# A nanobody against a clostridial 2Fe-2S protein, mutant by mutant

Target sequence: MGIKVRFISEVEIKTGKTALKAAKEAGIKLKDSCDGKGKCGKCIVKILDGQASEPTKEEKKLLKENELRDGFRLACQVELLEDTVIGLVND

Starting nanobody sequence: EVQLVESGGGLVQPGGSLTLSCAASGFTFSDVDMAWYRQAPGKKRELVAFINKYGVTLYMDSVKGRFTISRDNAKNSVYLQMNSLRAEDTAVYYCAALDMSRRSLSWGQGTLVTVSS

Here is the predicted structure of the unmutated complex.
């Protein structure tokens, strides 16, 4: 029987980098089967706090408008503009 | 229907304590993550504390060591114990329910905390 373990990590990156890049630098593996191109929709995260870039065309295709408004983003697309707290969505 | 009802706000002197409560209904409480946010006049809503469905907590630096988030799945409730209150803690505090698997976010109505001499 497996257990789910959630880790909280912190990393410092330059402003404007994507949440996927931040996760990689923190040693957190996110699904990105489309190699960061924004087509597969598997790299979903929740911006819990902090300012991020406007939704991209790719994000608008794969996420509902209410989900984007509520801070659900594609990690490979969303650029982080200040100190940010990110919640993991997918198992 | 998802409902989140906060209580416990009020007027308190600096250095004082308050306990906020949030009663949840309309969803399976044990399956969701919970958070407290706050919004001071003229400022954007900001995260205060977060607790996942397994009980793992995260605190913003401004409140770490003074505030404690907890949850009671049997009572479908989340709490925020606030100690050593400061004037900058004055804000409307909001309970949030985050169902990450369904990608949904729900908010309570807010409860006002005023820290003033």
């Amino acid at each position: 029987m497996g257990i789910k373990v959630r880790f909280i990590s912190e990393v410092e990156i330059k402003t404007g980098k994507t949440a996927l890049k931040a996760a990689k630098e923190a040693g957190i593996k996110l699904k990105d089967s489309c190699d960061g191109k924004g087509k597969c929709g598997k790299c979903i995260v929740k911006i819990l706090d902090g300012q991020a870039s406007e939704p991209t065309k790719e994000e608008k295709k794969l996420l509902k408008e209410n989900e984007l408004r509520d801070g659900f983003r594609l990690a490979c697309q969303v650029e982080l503009l200040e100190d940010t707290v990110i919640g993991l969505v997918n198992d | 229907e998802v409902q989140l009802v906060e209580s416990g706000g009020g007027l308190v002197q600096p250095g004082g304590s308050l306990t906020l409560s949030c009663a949840a209904s309309g969803f399976t409480f044990s399956d969701v993550d919970m958070a407290w946010y706050r919004q001071a006049p003229g400022k954007k809503r900001e995260l205060v504390a977060f607790i996942n469905k397994y009980g793992v907590t995260l605190y913003m630096d401004s409140v770490k060591g003074r505030f404690t988030i907890s949850r009671d799945n049997a009572k479908n409730s989340v709490y925020l114990q606030m100690n050593s209150l400061r004037a900058e803690d004055t804000a409307v505090y909001y309970c949030a329910a985050l169902d990450m698997s369904r990608r949904s976010l729900s908010w309570g109505q807010g409860t006002l905390v005023t820290v003033s001499s």

Our target was a 2Fe-2S iron-sulfur cluster binding domain-containing protein from Clostridia. The site spanned target strands carrying Arg6, Ile44, Lys46, Leu48, Phe72 and Val85, along with Ile8 in a loop and the helical Glu67 and Asp70. The starting nanobody met this surface with CDR2, CDR3 and part of its framework.

Every complex here was modeled, and every binding outcome was predicted from those models rather than measured. Numbering runs sequentially along each chain, not by an antibody scheme, and residues are the nanobody's unless I assign them to the target. Each mutant was made from the best design so far, which I will call the template.

## Tyrosine for Phe50

We began in CDR2 with tyrosine in place of Phe50, and predicted binding was about the same. Either ring rested against target Leu48. Elsewhere, Met100 picked up target Gly87, while Asp33 lost its salt bridge to target Arg6. The starting design remained the template.

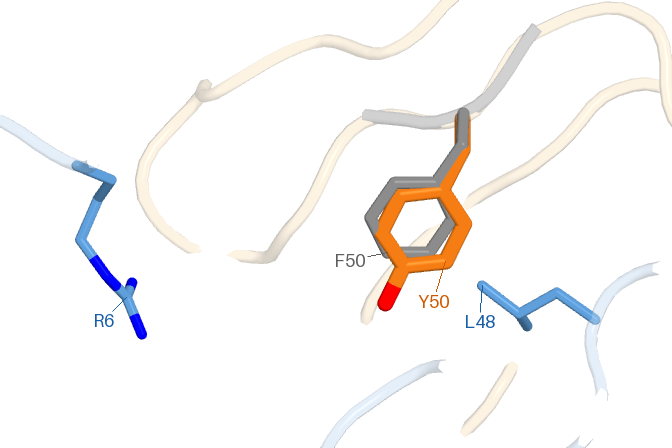
Tyrosine (orange) in place of Phe50 (gray), with target Arg6 and Leu48 in blue. Throughout, dashed lines are the polar contacts of just the one model drawn; the description keeps to bonds found in a majority of the models.

## Asparagine for Tyr54

Asparagine in place of Tyr54 left predicted binding essentially unchanged. The tyrosine had leaned on target Lys4, whereas the asparagine found no lasting partner, and the Asp33 salt bridge disappeared again. Apparently neither contact was worth much. We kept the template.

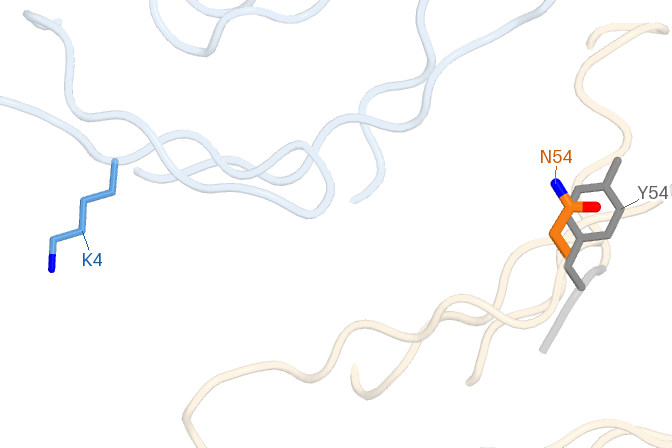
Asparagine in place of Tyr54, with target Lys4.

## Isoleucine for Leu98, valine for Leu105

In CDR3, isoleucine in place of Leu98 and valine in place of Leu105 made predicted binding stronger. Ile98 still lay against target Lys46, and Val105 kept the contact with target Asp70 while adding a backbone hydrogen bond to it. Met100 traded target Phe72 for Gly87. Both new side chains branch close to the backbone, which may have helped shape the loop, though their effects were not separated. This mutant became the template.

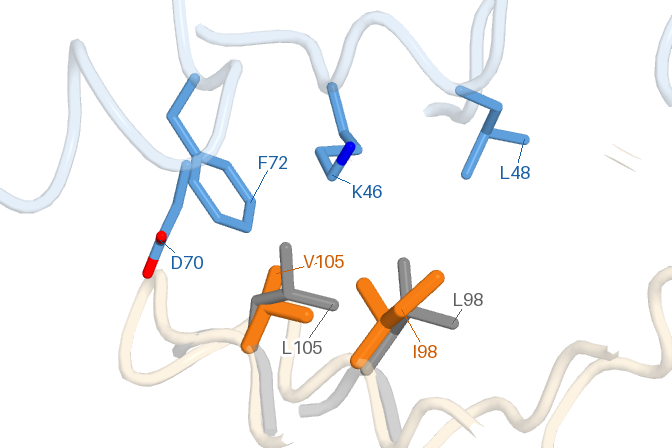
Isoleucine in place of Leu98 and valine in place of Leu105, with target Lys46, Leu48, Asp70 and Phe72.

## Asparagine for Tyr54, glutamate for Val56, leucine for Val105

Next came asparagine in place of Tyr54, glutamate in place of Val56 and leucine in place of Val105. Predicted binding was stronger. Val56 had only grazed target Arg6, but the longer Glu56 settled against target Ile8. Asn54 left target Lys4, and Leu105 gave up the backbone hydrogen bond while reaching target Lys46.

Notice how target Arg6 changed partners: it lost Asp33 but gained packing from Leu58, a backbone hydrogen bond from Tyr59 and a salt bridge from Asp61. That rearrangement may explain the gain, but no single mutation could claim it. All three went into the template.

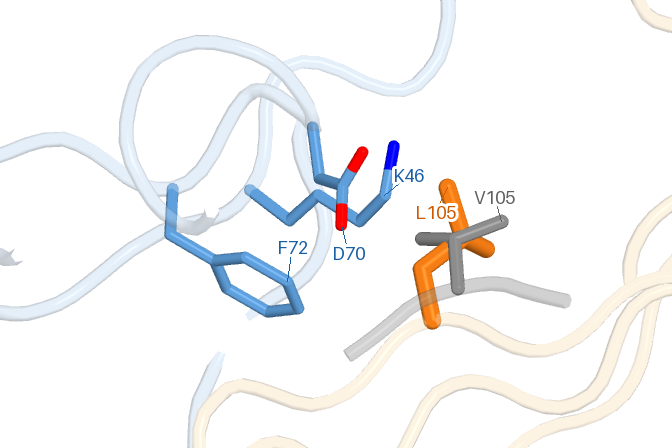
Leucine in place of Val105, with target Lys46, Asp70 and Phe72.

## Tyrosine for Leu58, aspartate for Arg103

With tyrosine in place of Leu58 and aspartate in place of Arg103, predicted binding was far weaker. The nanobody could no longer be placed reliably, so only the old contacts offered clues. Leu58 had touched target Arg6, Phe7 and Val85, while Arg103 had lain along target Ile44 and Phe72 and formed a salt bridge with Glu67. Aspartate would plausibly repel that glutamate, although the tyrosine may have shared the blame.

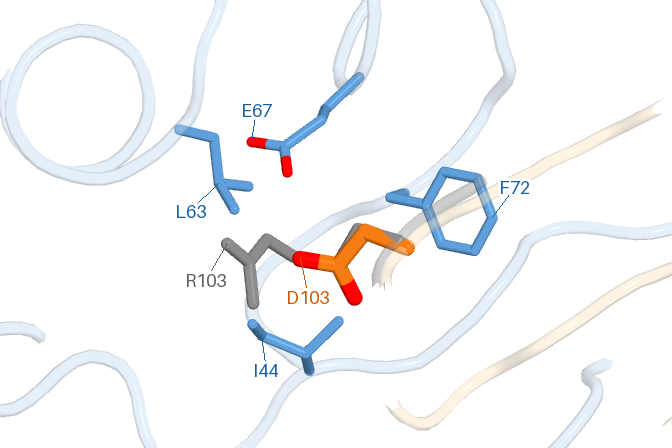
Aspartate in place of Arg103, with target Ile44, Leu63, Glu67 and Phe72.

## Phenylalanine for Ile98, isoleucine for Arg103

Phenylalanine in place of Ile98, together with isoleucine in place of Arg103, gave weaker predicted binding. Phe98 kept target Lys46 but touched Leu48 instead of Phe72. Ile103 met target Leu63, Glu67 and Phe72, yet had no charge for a salt bridge. Either change could have been costly, and neither was kept.

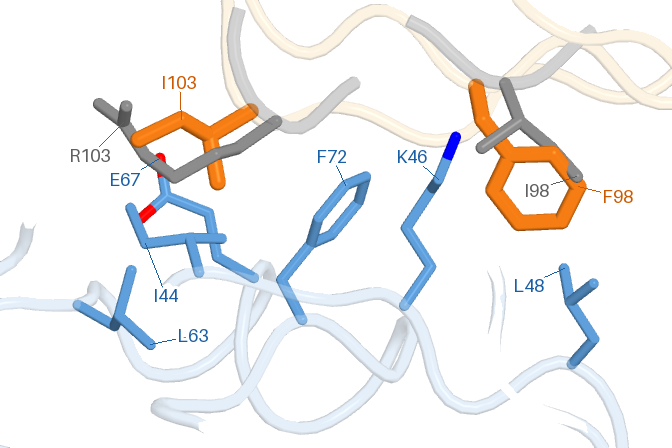
Phenylalanine in place of Ile98 and isoleucine in place of Arg103, with target Lys46, Leu48, Glu67 and Phe72.

## Proline for Asn52, aspartate for Ile98

This mutant carried proline in place of Asn52 and aspartate in place of Ile98, and its predicted binding was much weaker. Asp98 formed a salt bridge with target Lys46 but lost Phe72. Pro52 lacked the asparagine's faint touch on target Ile8, and Glu56 and Met100 lost packing too. The new salt bridge was evidently not enough, perhaps because burying a charge is expensive or because proline distorted CDR2.

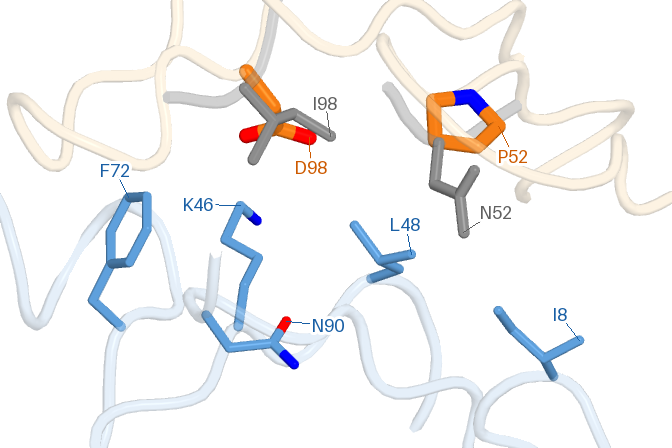
Proline in place of Asn52 and aspartate in place of Ile98, with target Ile8, Lys46 and Phe72.

## Serine for Glu56, tyrosine for Leu58

Serine in place of Glu56 and tyrosine in place of Leu58 weakened predicted binding. The short serine no longer reached target Ile8. Tyr58 made a hydrogen bond to target Arg6 but lost Phe7, and the backbone bond from Tyr59 to that arginine vanished. The losses seem to have outweighed the gains.

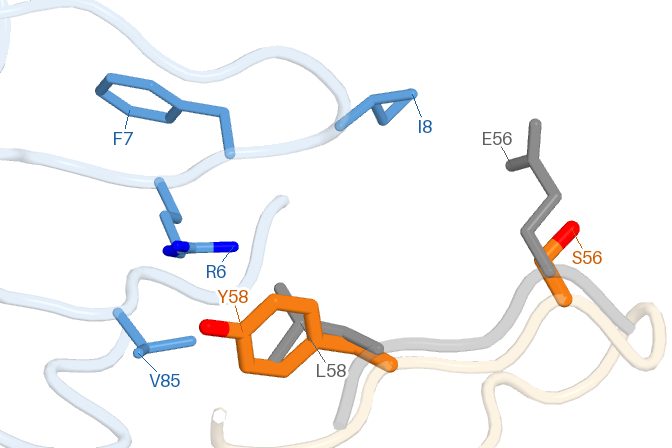
Serine in place of Glu56 and tyrosine in place of Leu58, with target Arg6, Phe7, Ile8 and Val85.

## Phenylalanine for Ile98

When phenylalanine in place of Ile98 stood alone, predicted binding was weaker. Once more, position 98 exchanged target Phe72 for Leu48, and Met100 came away from target Ile44, Val45 and Leu88. I would infer that the bulky ring unsettled the packing of its neighbor in the loop. Ile98 stayed.

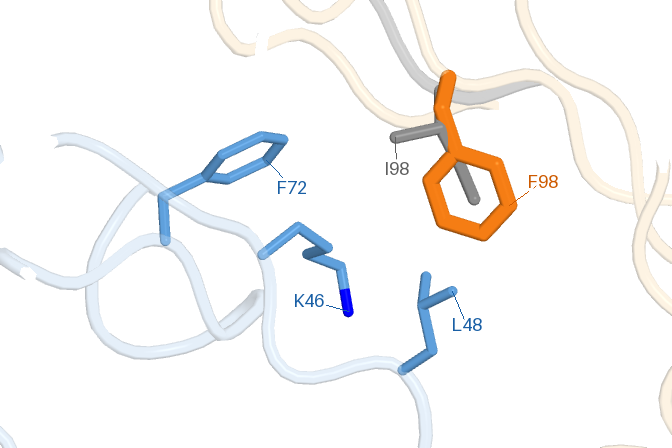
Phenylalanine in place of Ile98, with target Lys46, Leu48 and Phe72.

## Tyrosine for Phe50

Tyrosine in place of Phe50, now on the current template, strengthened predicted binding. Both rings lay against target Ile8 and Leu48, so the contacts did not explain the gain. Recall that this mutation was neutral at the start, when the ring met only target Leu48; its value apparently depended on its surroundings. This mutant became the template.

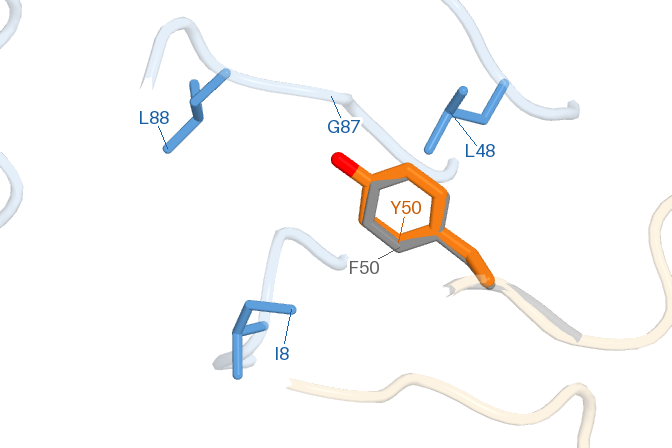
Tyrosine in place of Phe50, with target Ile8, Leu48, Gly87 and Leu88.

## Histidine for Tyr50, tyrosine for Arg103, asparagine for Ser104

We then had histidine in place of Tyr50, tyrosine in place of Arg103 and asparagine in place of Ser104. Predicted binding came out far weaker. The smaller, more polar His50 kept target Leu48 but lost Ile8, which also slipped away from Glu56. Tyr103 preserved the arginine's packing without its salt bridge, and Asn104, like the serine, only brushed target Phe72. The damage may have come from both loops.

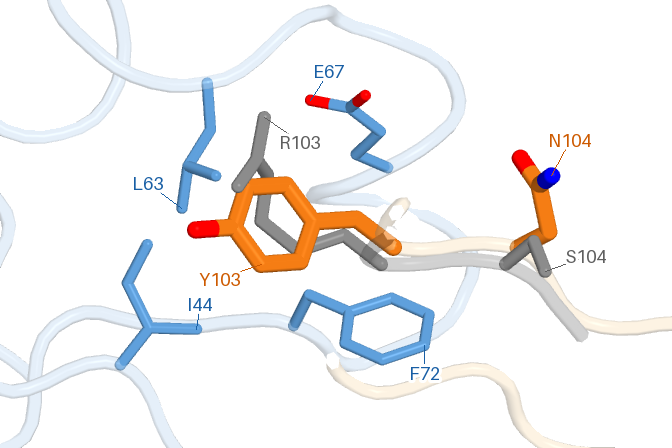
Tyrosine in place of Arg103 and asparagine in place of Ser104, with target Ile44, Leu63, Glu67 and Phe72.

## Phenylalanine for Ser104

Phenylalanine in place of Ser104 led to weaker predicted binding. Both residues hardly reached target Phe72, so the contacts offered no explanation. Possibly the loop simply accommodated serine more easily.

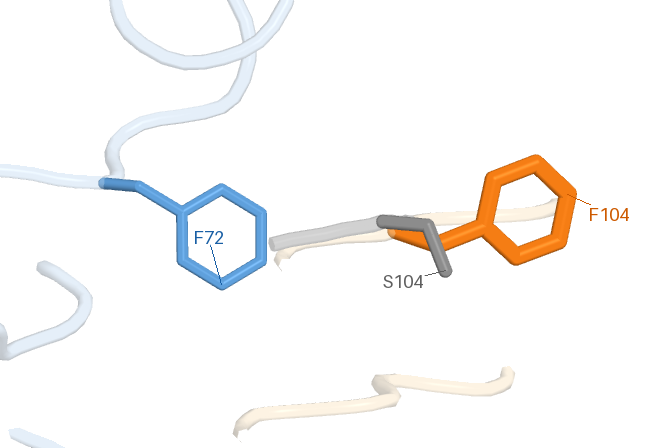
Phenylalanine in place of Ser104, with target Phe72.

## Glutamine for Asn52, asparagine for Lys53

For glutamine in place of Asn52 with asparagine in place of Lys53, the prediction was weaker binding. Gln52 made fuller contact with target Ile8, and Asn53 hydrogen-bonded to target Asn90, whose backbone the lysine had held. Those contacts looked reasonable and did not readily account for the decline.

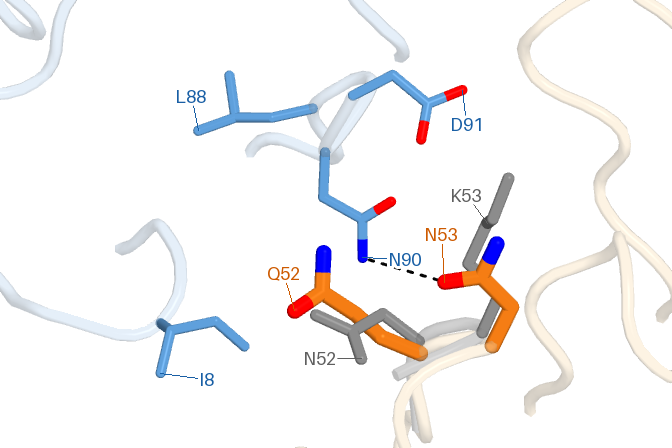
Glutamine in place of Asn52 and asparagine in place of Lys53, with target Ile8, Leu88, Asn90 and Asp91.

## Tyrosine for Leu58, leucine for Ile98

Tyrosine in place of Leu58 and leucine in place of Ile98 made predicted binding far weaker. Tyr58 lost target Arg6, Leu98 lost target Phe72, and the nanobody shifted on the surface. CDR2 also gave up the hydrogen bonds from Lys53 and Tyr59 and the packing of Glu56. The larger ring may have displaced that loop, though the leucine could have contributed.

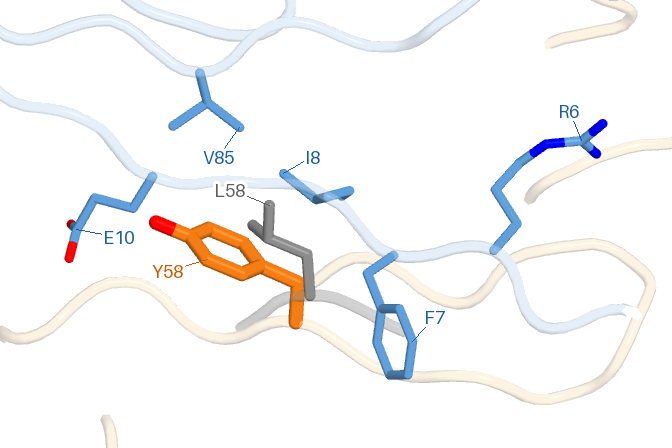
Tyrosine in place of Leu58, with target Arg6, Phe7, Ile8, Glu10 and Val85.

## Tyrosine for Asn54 and Leu58, histidine for Ile98

With tyrosine in place of both Asn54 and Leu58, and histidine in place of Ile98, predicted binding was much weaker. Tyr54 made only glancing contacts, and His98 hydrogen-bonded to target Lys46 but left Phe72. Tyr58 again lost target Arg6, with the same losses at Lys53, Glu56 and Tyr59. That repetition cast suspicion on Tyr58, without isolating it.

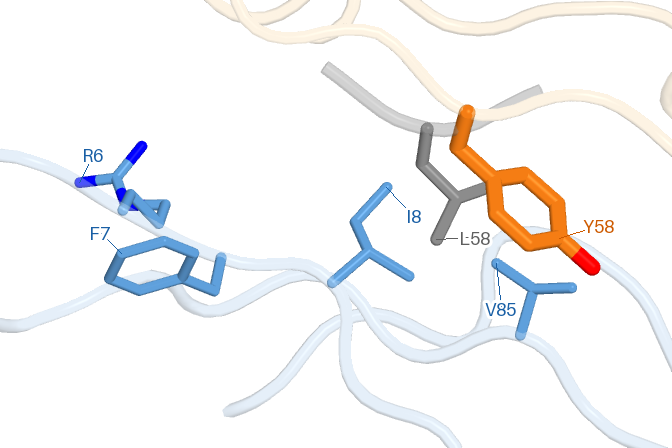
Tyrosine in place of Leu58, with target Arg6, Phe7, Ile8 and Val85.

## Valine for Glu56, leucine for Arg103

Valine in place of Glu56 and leucine in place of Arg103 yielded weaker predicted binding. Both kept their predecessors' packing partners, but the salt bridge to target Glu67 was gone. Tyr50 and Leu58 also lost target Ile8, and Lys53 released target Asn90. Either the missing charge or a looser CDR2 could have been responsible.

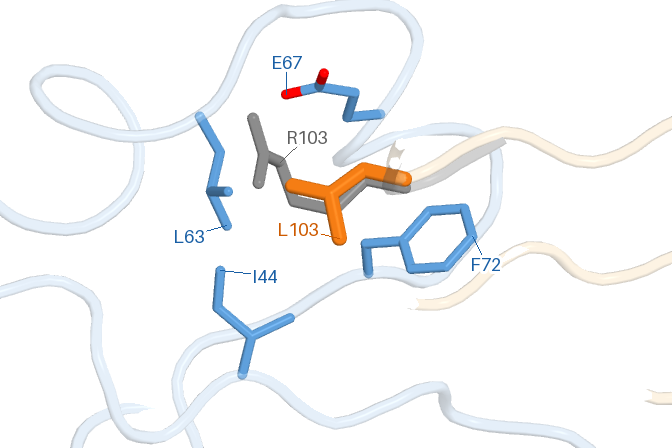
Leucine in place of Arg103, with target Ile44, Leu63, Glu67 and Phe72.

## Serine for Asn52, glycine for Leu58

Another mutant paired serine in place of Asn52 with glycine in place of Leu58, and predicted binding weakened sharply. Position 52 stayed on the fringe of the interface. Where leucine had fitted against target Arg6, Ile8 and Val85, glycine merely skimmed the isoleucine, and Tyr50, Lys53 and Glu56 lost contacts as well. The missing leucine side chain seemed the likelier cause.

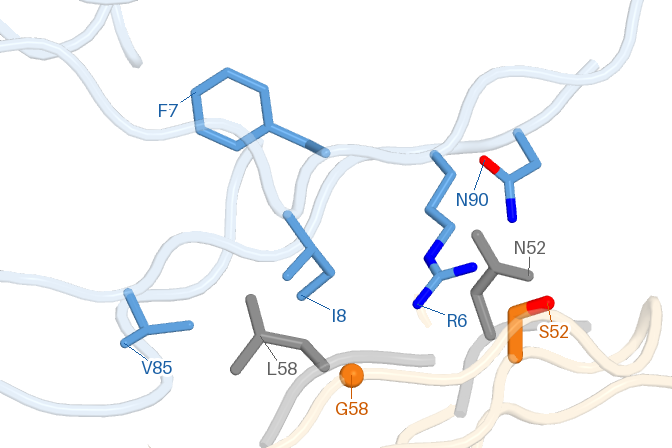
Serine in place of Asn52 and glycine in place of Leu58, with target Arg6, Ile8, Val85 and Asn90.

## Glutamate for Lys53, glycine for Tyr59

Glutamate in place of Lys53 and glycine in place of Tyr59 left predicted binding weaker. Glu53 touched target Asn90 but no longer hydrogen-bonded to its backbone. Gly59 retained the backbone bond to target Arg6, which needs no side chain. The lost bond or glycine's flexibility may have mattered, and the template stood.

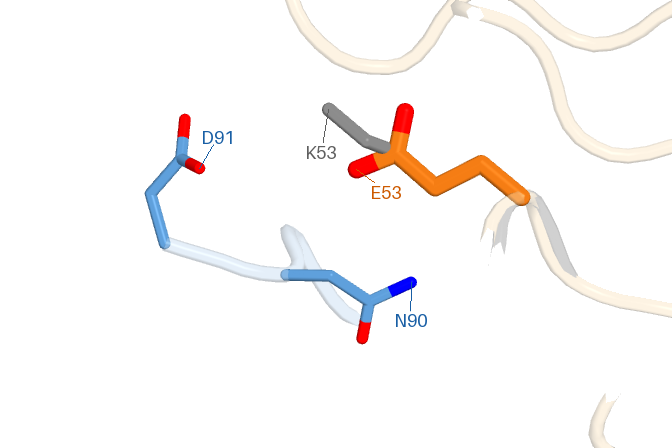
Glutamate in place of Lys53, with target Asn90 and Asp91.

## What this target wanted from a binder

The best design in the series was the template that acquired Tyr50: EVQLVESGGGLVQPGGSLTLSCAASGFTFSDVDMAWYRQAPGKKRELVAYINKNGETLYMDSVKGRFTISRDNAKNSVYLQMNSLRAEDTAVYYCAAIDMSRRSLSWGQGTLVTVSS

It differed from the start by Tyr50, Asn54, Glu56 and Ile98, with position 105 back at leucine. Its predicted binding was far stronger than the start's, and its interface was modeled with moderate confidence.

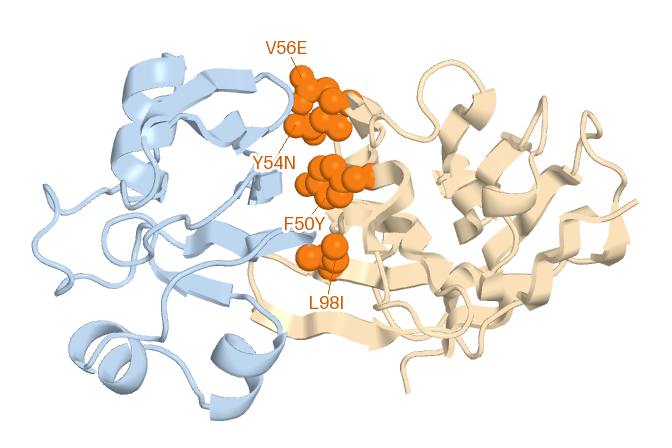
The final complex, with the target pale blue, the nanobody pale orange and side chains that differ from the start as orange spheres.

So what should you take away? In CDR2, the predictions favored Tyr50 against target Ile8 and Leu48, and an aliphatic Leu58 among target Arg6, Ile8 and Val85. They also favored designs with Glu56 reaching target Ile8 and Lys53 bonding to the backbone of target Asn90. Tyr59 and Asp61 held target Arg6, while the framework's Tyr37, Leu47 and Met60 supplied contacts that were never varied.

In CDR3, they favored a compact, branched Ile98 against target Lys46 and Phe72, and an Arg103 that combined packing with a salt bridge to target Glu67. Met100 packed broadly between them, though it was never mutated.

The clearest thing to avoid was phenylalanine at 98 or 104, since each weakened predicted binding alone. The predictions also went against mutants with tyrosine or glycine at 58, a polar residue at 98, or any tested replacement for Arg103. Those mutations always came with others, so treat them as consistent patterns rather than isolated causes.